# Mutating a minibinder against methyltransferase-like protein 23

The target is vertebrate methyltransferase-like protein 23, possibly a single domain of it.

Target sequence: MYVWPCAVVLAQYLWFHRRSLPGKAVLEIGAGVSLPGIVAAKCGAEVILSDSSELPHCLEMCRQSLEMNNLPRVRVVGLTWGHVCPDLLALPPQDIILASDVFFEPEDFEDILTTVYFLMQKNPKVQLWSTYQC

Starting minibinder: MAQLLRFFLRVLELAPKGPGDNVIDRDDEYVTARYEDEGGVFEMDVVWPMKDGRPSPAIVILILRAREHN

Modelled complex:
């Protein structure tokens, strides 16, 4: 039996709900490959991709994925989970936070939820859309 | 924050086992769990991607949101 990658499952969920995405502010955290964020952008969402500011390889992967998909205007921002940094403070309110397979190491869970909680203060109606491998 | 983390971990513990005490809604494709105390209200949906008419428990979709009291 084959297990679908978390990023593909989340991208399929976004595609299924694509009619609700035009004009939505969407932030992907831990974006890496960025497939969910790219799908959201192609569906008309206003997307920001993010990964750790301390992982320049991951941020460059986001930029390369955006170029390959003809999305040069999508922003890439360095956000380290659990840290309140100038770029996080400067973000506009978000409607959806995308997080594929970020809940893997238990020591990261609190940091991830701290970042999500901060974004909830900017927009109390923001939702986290995540995929989790049981 | 500690309360949100506890809620999140409890829902993750329940996801492969089915409904628990925090469940407020259920159908064939999802459950909704709710946590409330004096500091806030949070809800989480656990959504199973269907395969061949049956849930696939290997990967779930989690939708976390804050709610108003009332």
């Amino acid at each position: 039996m084959y297990v679908w990658p978390c990023a593909v499952v989340l991208a399929q969920y976004l595609w299924f709900h694509r009619r609700s995405l035009p004009g939505k502010a969407v932030l992907e955290i831990g974006a890496g490959v960025s497939l969910p964020g790219i799908v959201a952008a192609k569906c008309g969402a206003e997307v920001i991709l993010s990964d750790s500011s301390e992982l320049p390889h991951c941020l460059e992967m986001c930029r390369q994925s955006l170029e390959m998909n003809n999305l040069p205007r999508v922003r890439v921002v360095g956000l380290t989970w659990g840290h309140v940094c100038p770029d996080l403070l400067a973000l506009p309110p978000q409607d959806i936070i995308l997080a594929s397979d970020v809940f893997f190491e238990p020591e990261d869970f609190e940091d991830i939820l701290t970042t999500v909680y901060f974004l909830m203060q900017k927009n109390p109606k923001v939702q986290l859309w995540s995929t989790y491998q049981c | 924050m500690a309360q949100l983390l506890r809620f999140f971990l409890r829902v993750l513990e329940l996801a492969p086992k089915g409904p628990g005490d925090n469940v407020i809604d259920r159908d064939d494709e999802y459950v909704t769990a709710r946590y409330e105390d004096e500091g806030g209200v949070f809800e989480m949906d656990v959504v199973w991607p269907m395969k061949d008419g049956r849930p696939s428990p290997a990967i779930v979709i989690l939708i976390l949101r804050a709610r108003e009291h009332n």

Nothing here comes from a binding experiment; every structure and every outcome is a prediction.

## Round 1: Leu5→His and Ile61→Trp

Leu5, in the binder's first helix, rests against target Phe109, Glu110 and Leu113, while Ile61, in its fourth strand, meets target Val9 and Tyr13. With histidine and tryptophan in their places, predicted binding is about the same, so the starting sequence remains the working design.

His5 keeps the same neighbours. Trp61 additionally reaches target Phe16 and Thr131 and hydrogen-bonds to the backbone of Val9. There seems to be room for a large ring, but the extra contacts bring the pair no net advantage.

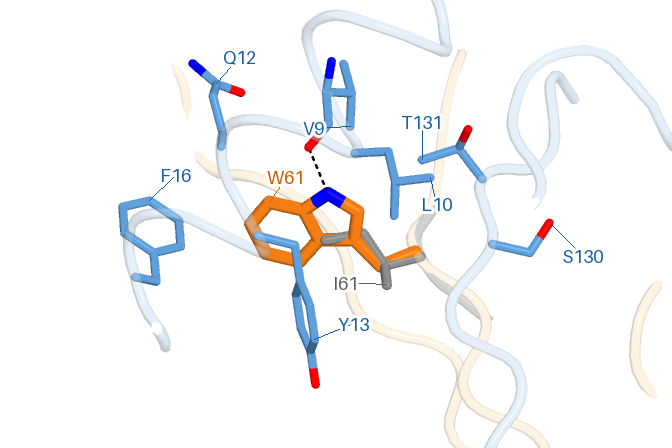
Ile61→Trp near target Val9, Tyr13, Phe16 and Thr131, with the old side chain gray, the new one orange and target residues blue. These views use one predicted model apiece and draw its polar contacts as dashes; only those that persist from model to model count as bonds in the text.

## Round 2: Phe42→Tyr

This mutation adds a hydroxyl to a ring in the binder's third strand that leans on target Tyr117. It is expected neither to help nor to hurt, and is not kept. Tyr42 only grazes target Tyr117 and Met120, which suggests that close contact here contributes little.

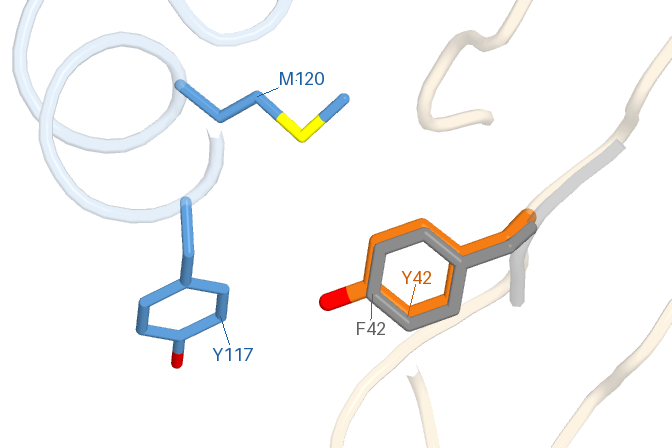
Phe42→Tyr beside target Tyr117 and Met120.

## Round 3: His69→Pro

His69 lies in the binder's C-terminal loop and has no lasting contact with the target. Proline leaves predicted binding essentially unchanged, and the working design keeps histidine. Pro69 also stays clear of the target, and a new contact between binder Phe42 and target Met120 makes no evident difference.

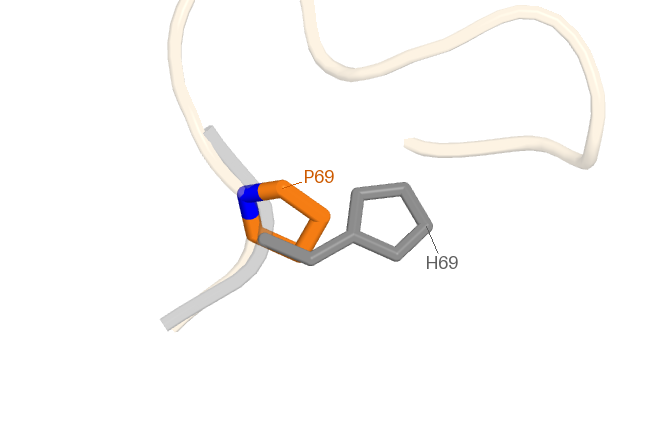
His69→Pro, with no target residue near enough to show.

## Round 4: Leu5→Asn

A small polar amide replaces the binder leucine that touches target Phe109, Glu110 and Leu113. The variant is predicted to bind about as tightly as before and is set aside. Asn5 retains only the Leu113 contact, so leucine's wider coverage appears dispensable in this setting.

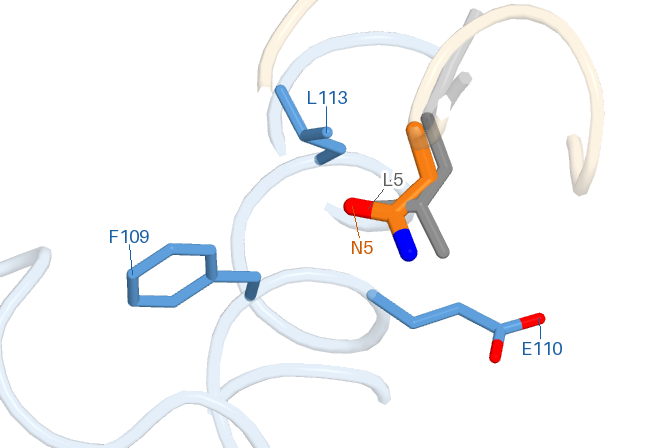
Leu5→Asn facing target Phe109, Glu110 and Leu113.

## Round 5: Ile61→Val

Binder Ile61, lying against target Val9 and Tyr13, is shortened by one carbon. No real change in binding is predicted, and isoleucine stays. Val61 loses Val9 but still meets Tyr13. Both side chains branch at the beta carbon and suit a strand, which may make the exchange easy.

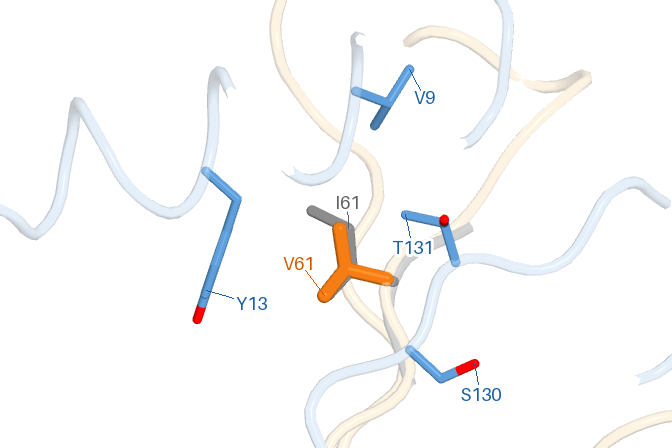
Ile61→Val with target Val9, Tyr13, Ser130 and Thr131.

## Round 6: Met1→Leu and Ile63→Glu

The binder's N-terminal Met1 lies along target Leu113, Thr114 and Tyr117, and Ile63, in the fourth strand, sits among target Tyr13, Gln127 and Trp129. Together the mutations are predicted to diminish binding, and both are dropped.

Leu1 no longer reaches Leu113. Glu63 loses Gln127, though it stays beside both aromatic rings and hydrogen-bonds to Tyr13. Partly burying a charge may cost more than that bond repays, but either mutation could be responsible.

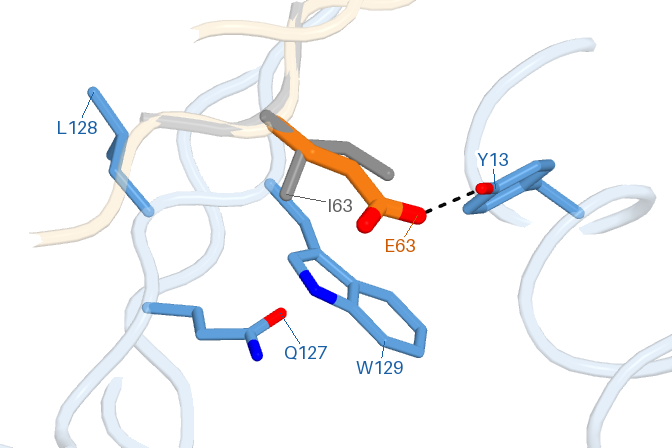
Ile63→Glu among target Tyr13, Gln127 and Trp129.

## Round 7: Ile63→Leu

Binder Ile63, the neighbour of target Tyr13, Gln127 and Trp129, now becomes its isomer. The complex is predicted to be about equally stable, so the working design stands. Leu63 gives up Gln127 but holds both rings, suggesting that a hydrophobic side chain of this size is enough, whichever way it branches.

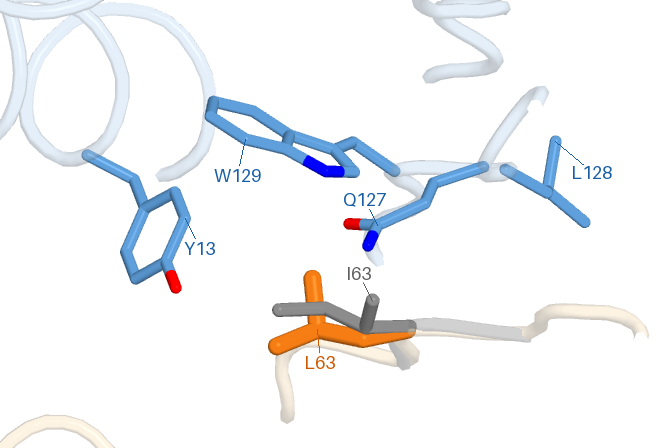
Ile63→Leu next to target Tyr13, Gln127 and Trp129.

## Round 8: Leu5→Val

Valine shortens the helical binder side chain that spans target Phe109, Glu110 and Leu113. The expected effect is neutral, and leucine is retained. Val5 touches Glu110 and Leu113 but falls short of Phe109. With histidine and asparagine also tolerated, this position looks undemanding in the starting design.

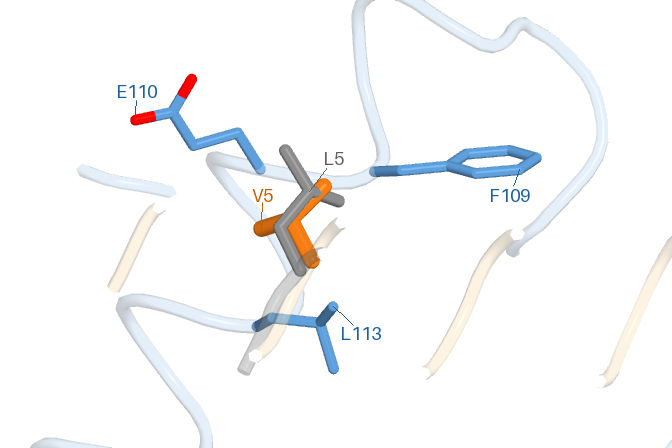
Leu5→Val opposite target Phe109, Glu110 and Leu113.

## Round 9: Met1→Gln

Binder Met1, stretched across target Leu113, Thr114 and Tyr117, is exchanged for a polar residue of similar length. Predicted affinity holds level, and the mutation is not adopted. Gln1 contacts only Thr114, but forms a hydrogen bond with it that may offset the lost hydrophobic contacts.

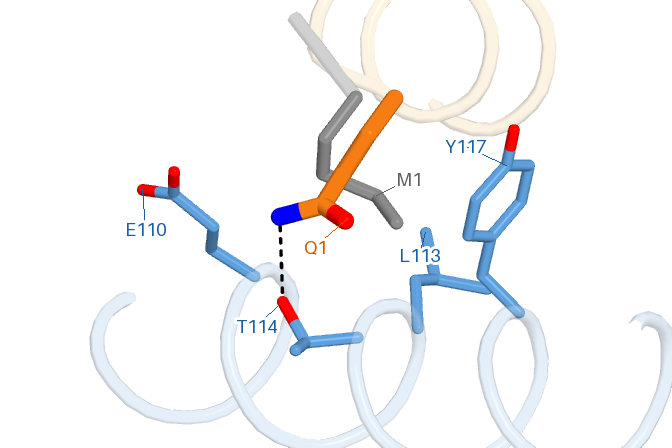
Met1→Gln alongside target Leu113, Thr114 and Tyr117.

## Round 10: Met44→Val

Met44 belongs to the binder's third strand and makes no consistent contact with the target. With valine there, the binder is predicted to bind more tightly, and this becomes the working design.

Val44 does not engage the target either, so contacts do not explain the gain. One possibility is that valine, which favors strands, steadies the sheet that presents the binding residues.

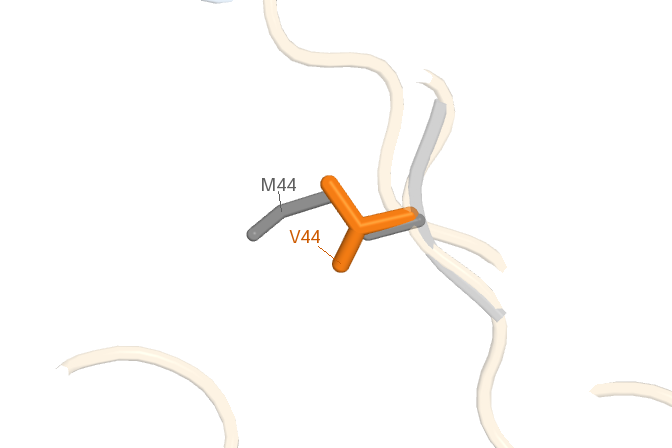
Met44→Val, with no target residue within drawing range.

## Round 11: Val60→Leu and Ile61→Ser

In the binder's fourth strand, Val60 forms a backbone hydrogen bond with target Tyr132 and touches both Tyr132 and Cys134, while Ile61 faces target Val9 and Tyr13. Changing both is expected to make little difference, and neither mutation is carried forward.

Leu60 preserves the backbone bond and the Cys134 contact, whereas Ser61 merely brushes the target. Elsewhere, binder Leu4, Glu29 and Tyr30 pick up target Leu113, Phe16 and Tyr13, respectively, perhaps compensating for the looser fit.

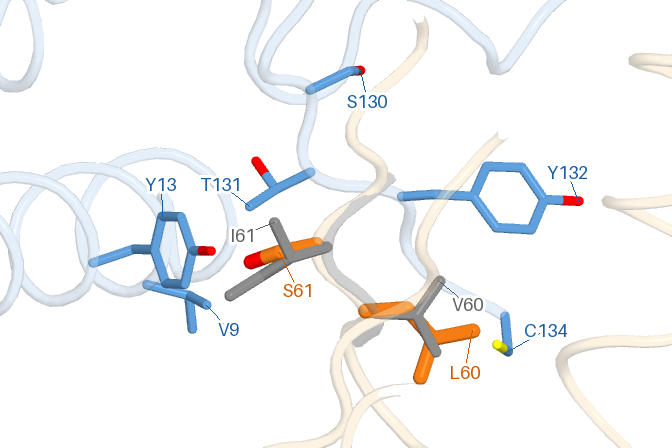
Val60→Leu and Ile61→Ser with target Val9, Tyr13, Tyr132 and Cys134.

## Round 12: Ile59→Pro and Ile63→Val

Ile59 begins the binder's fourth strand, nestled among target Pro5, Cys6, Val9, Thr131 and Gln133. Farther along, Ile63 meets target Tyr13, Gln127 and Trp129. This pair of mutations is predicted to destabilize the complex and is discarded.

Val63 keeps its partners, but Pro59 loses Pro5 and Thr131 while gaining target Trp4. The backbone hydrogen bond between binder Ala58 and target Cys134 also disappears. Proline's constrained backbone plausibly disturbs the strand pairing, although the smaller Val63 may contribute too.

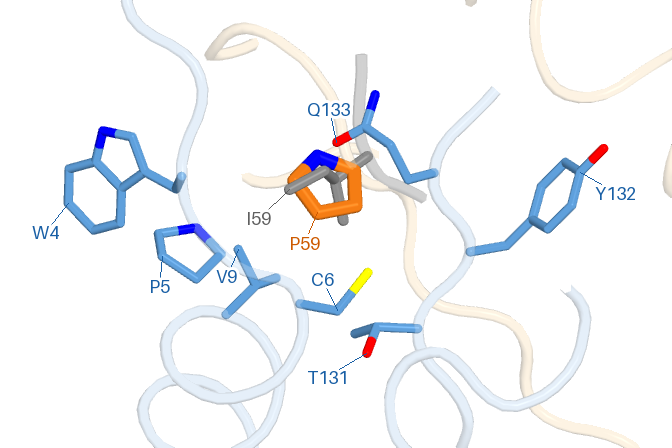
Ile59→Pro amid target Trp4, Pro5, Cys6, Val9, Thr131 and Gln133.

## Round 13: Leu4→Val and Leu5→Asn

In the binder's first helix, Leu4 just skims target Leu113 and Tyr117, and Leu5 covers target Phe109, Glu110 and Leu113. The double mutant is predicted to bind more weakly, so both leucines stay.

Val4 only grazes Leu113, and Asn5 loses Phe109. Binder Met1 also parts from target Leu113, and binder Leu62 from target Tyr132. Asn5 alone is neutral in round 4, though that design lacks Val44. Since valine and asparagine both favor helices less than leucine does, having them side by side may unsettle this one.

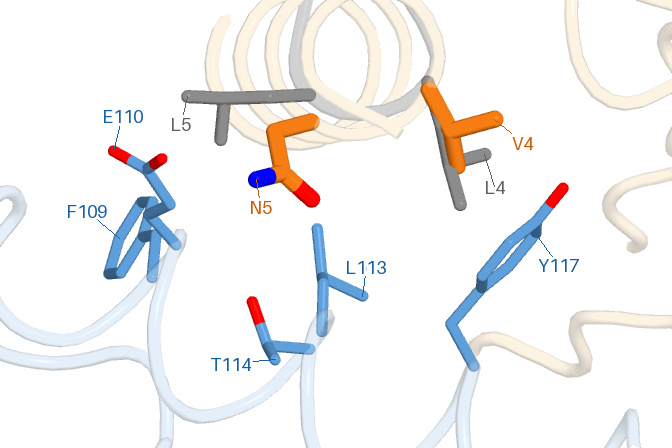
Leu4→Val and Leu5→Asn near target Phe109, Glu110, Leu113 and Tyr117.

## Round 14: Met1→Val

A short, branched residue replaces the binder methionine that reaches target Leu113, Thr114 and Tyr117. This is expected to hurt, and the working design keeps Met1. Val1 touches only Tyr117. Like glutamine it gives up contacts, but it offers no hydrogen bond in return, which may explain why the two fare differently.

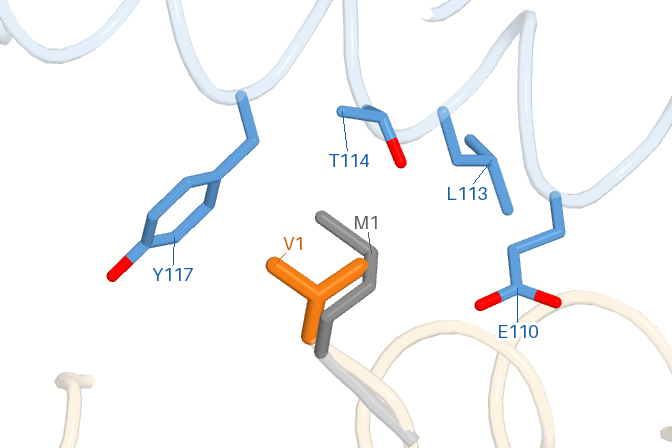
Met1→Val beside target Leu113, Thr114 and Tyr117.

## Round 15: Leu9→Arg and Ala66→Glu

Leu9, in the binder's first helix, touches target Phe109, and Ala66, in its fourth strand, touches target Met120. The two charged replacements are predicted to boost binding, and both join Val44 in the working design.

Arg9 still lies against Phe109 and adds a hydrogen bond to the backbone of target Pro106, while Glu66 remains on Met120. Binder Leu12, Ala15 and Pro49 gain contacts with target Phe103, Tyr132 and Val9, respectively. Arginine may suit this spot because its hydrocarbon stem can cover a ring while its tip reaches a carbonyl, but neither mutation is tested alone.

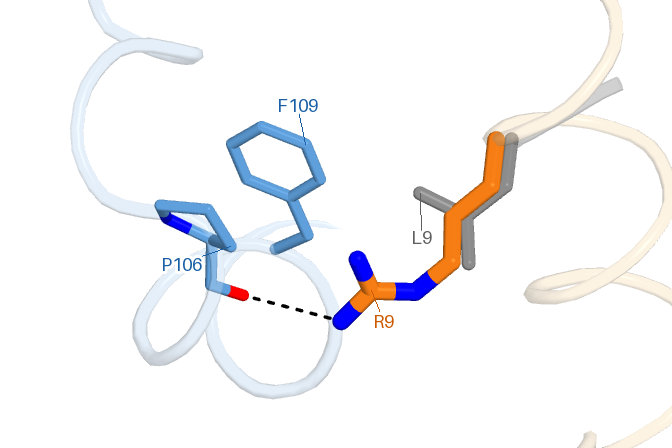
Leu9→Arg with target Pro106 and Phe109.

## Round 16: Ile63→Tyr

A bulky aromatic residue takes the place of binder Ile63 among target Tyr13, Gln127 and Trp129. The change is predicted to diminish binding and is not kept.

Tyr63 retains only Gln127, and the binder shifts on the target. Binder Arg9 loses its hydrogen bond to target Pro106, while binder Met50 and Pro55 find new contacts near the target's N-terminus. Tyrosine is probably too large for the space that isoleucine or leucine fills.

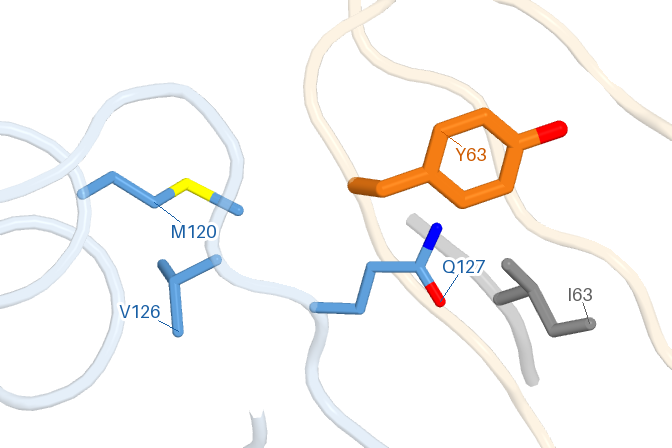
Ile63→Tyr near target Met120, Val126 and Gln127, with the old binder overlaid on the new pose.

## Round 17: His69→Pro

The mutation from round 3 returns in a binder carrying Arg9, Val44 and Glu66, where His69 now hydrogen-bonds to target Gln121. Here proline is predicted to stabilize the complex, and it enters the working design.

Pro69 has no persistent target contact. Binder Met1, Leu4 and Glu29 gain target Thr114, Leu113 and Phe16, respectively, while the contacts that Leu12, Ala15 and Pro49 acquire in round 15 are lost. This exchange does not clearly explain the gain. A stiffer tail may help the binder settle, but apparently only in this newer background.

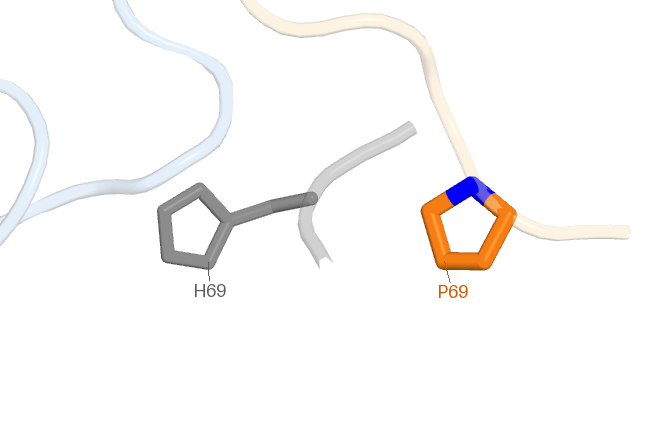
His69→Pro, with the old binder overlaid on the new pose and no target residue close enough to draw.

## The final design

The best design overall carries Leu9→Arg, Met44→Val, Ala66→Glu and His69→Pro, and is predicted to bind far more tightly than the starting minibinder, with a confidently modelled interface.

Final sequence: MAQLLRFFRRVLELAPKGPGDNVIDRDDEYVTARYEDEGGVFEVDVVWPMKDGRPSPAIVILILREREPN

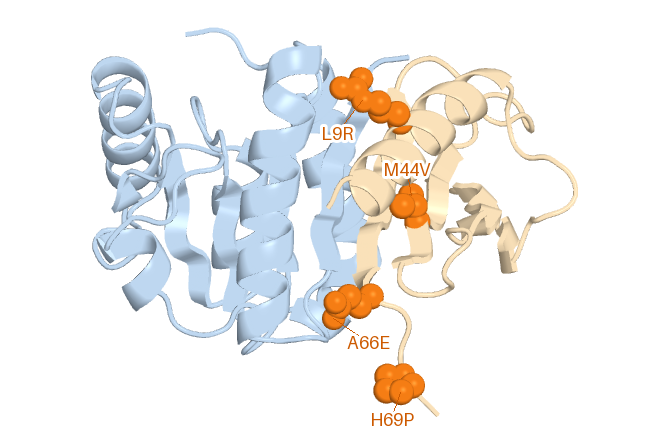
The whole final complex, with the target pale blue, the binder pale orange and the side chains that differ from the start as orange spheres.

## What this target wants from a binder

The predictions favor a binder strand that extends the target's sheet, with binder residues 58, 60, 62 and 64 making backbone hydrogen bonds to target Cys134, Tyr132, Ser130 and Leu128. Along it, binder Ile59 fills the patch around target Cys6 and Val9, and position 63 does best with isoleucine or leucine against target Tyr13 and Trp129. Position 61 is more forgiving. Tyrosine at 63 is disfavored, while proline at 59 and glutamate or valine at 63 are suspect from paired mutations only.

The binder's first helix covers a second, largely hydrophobic surface, with Phe8 and Leu12, neither of them varied, against target Phe103, Phe109, Leu113 and Tyr132. Binder position 1 favors a long side chain, methionine or glutamine, over valine. Position 5 accepts several residues, but Val4 combined with Asn5 is best avoided. Arg9, reaching the backbone of target Pro106, is favored together with Glu66.

The predictions also favor Val44 and, once the other retained mutations are present, Pro69. Neither has a lasting target contact, so positions outside the interface deserve attention, and a neutral mutation can be worth revisiting after the design changes.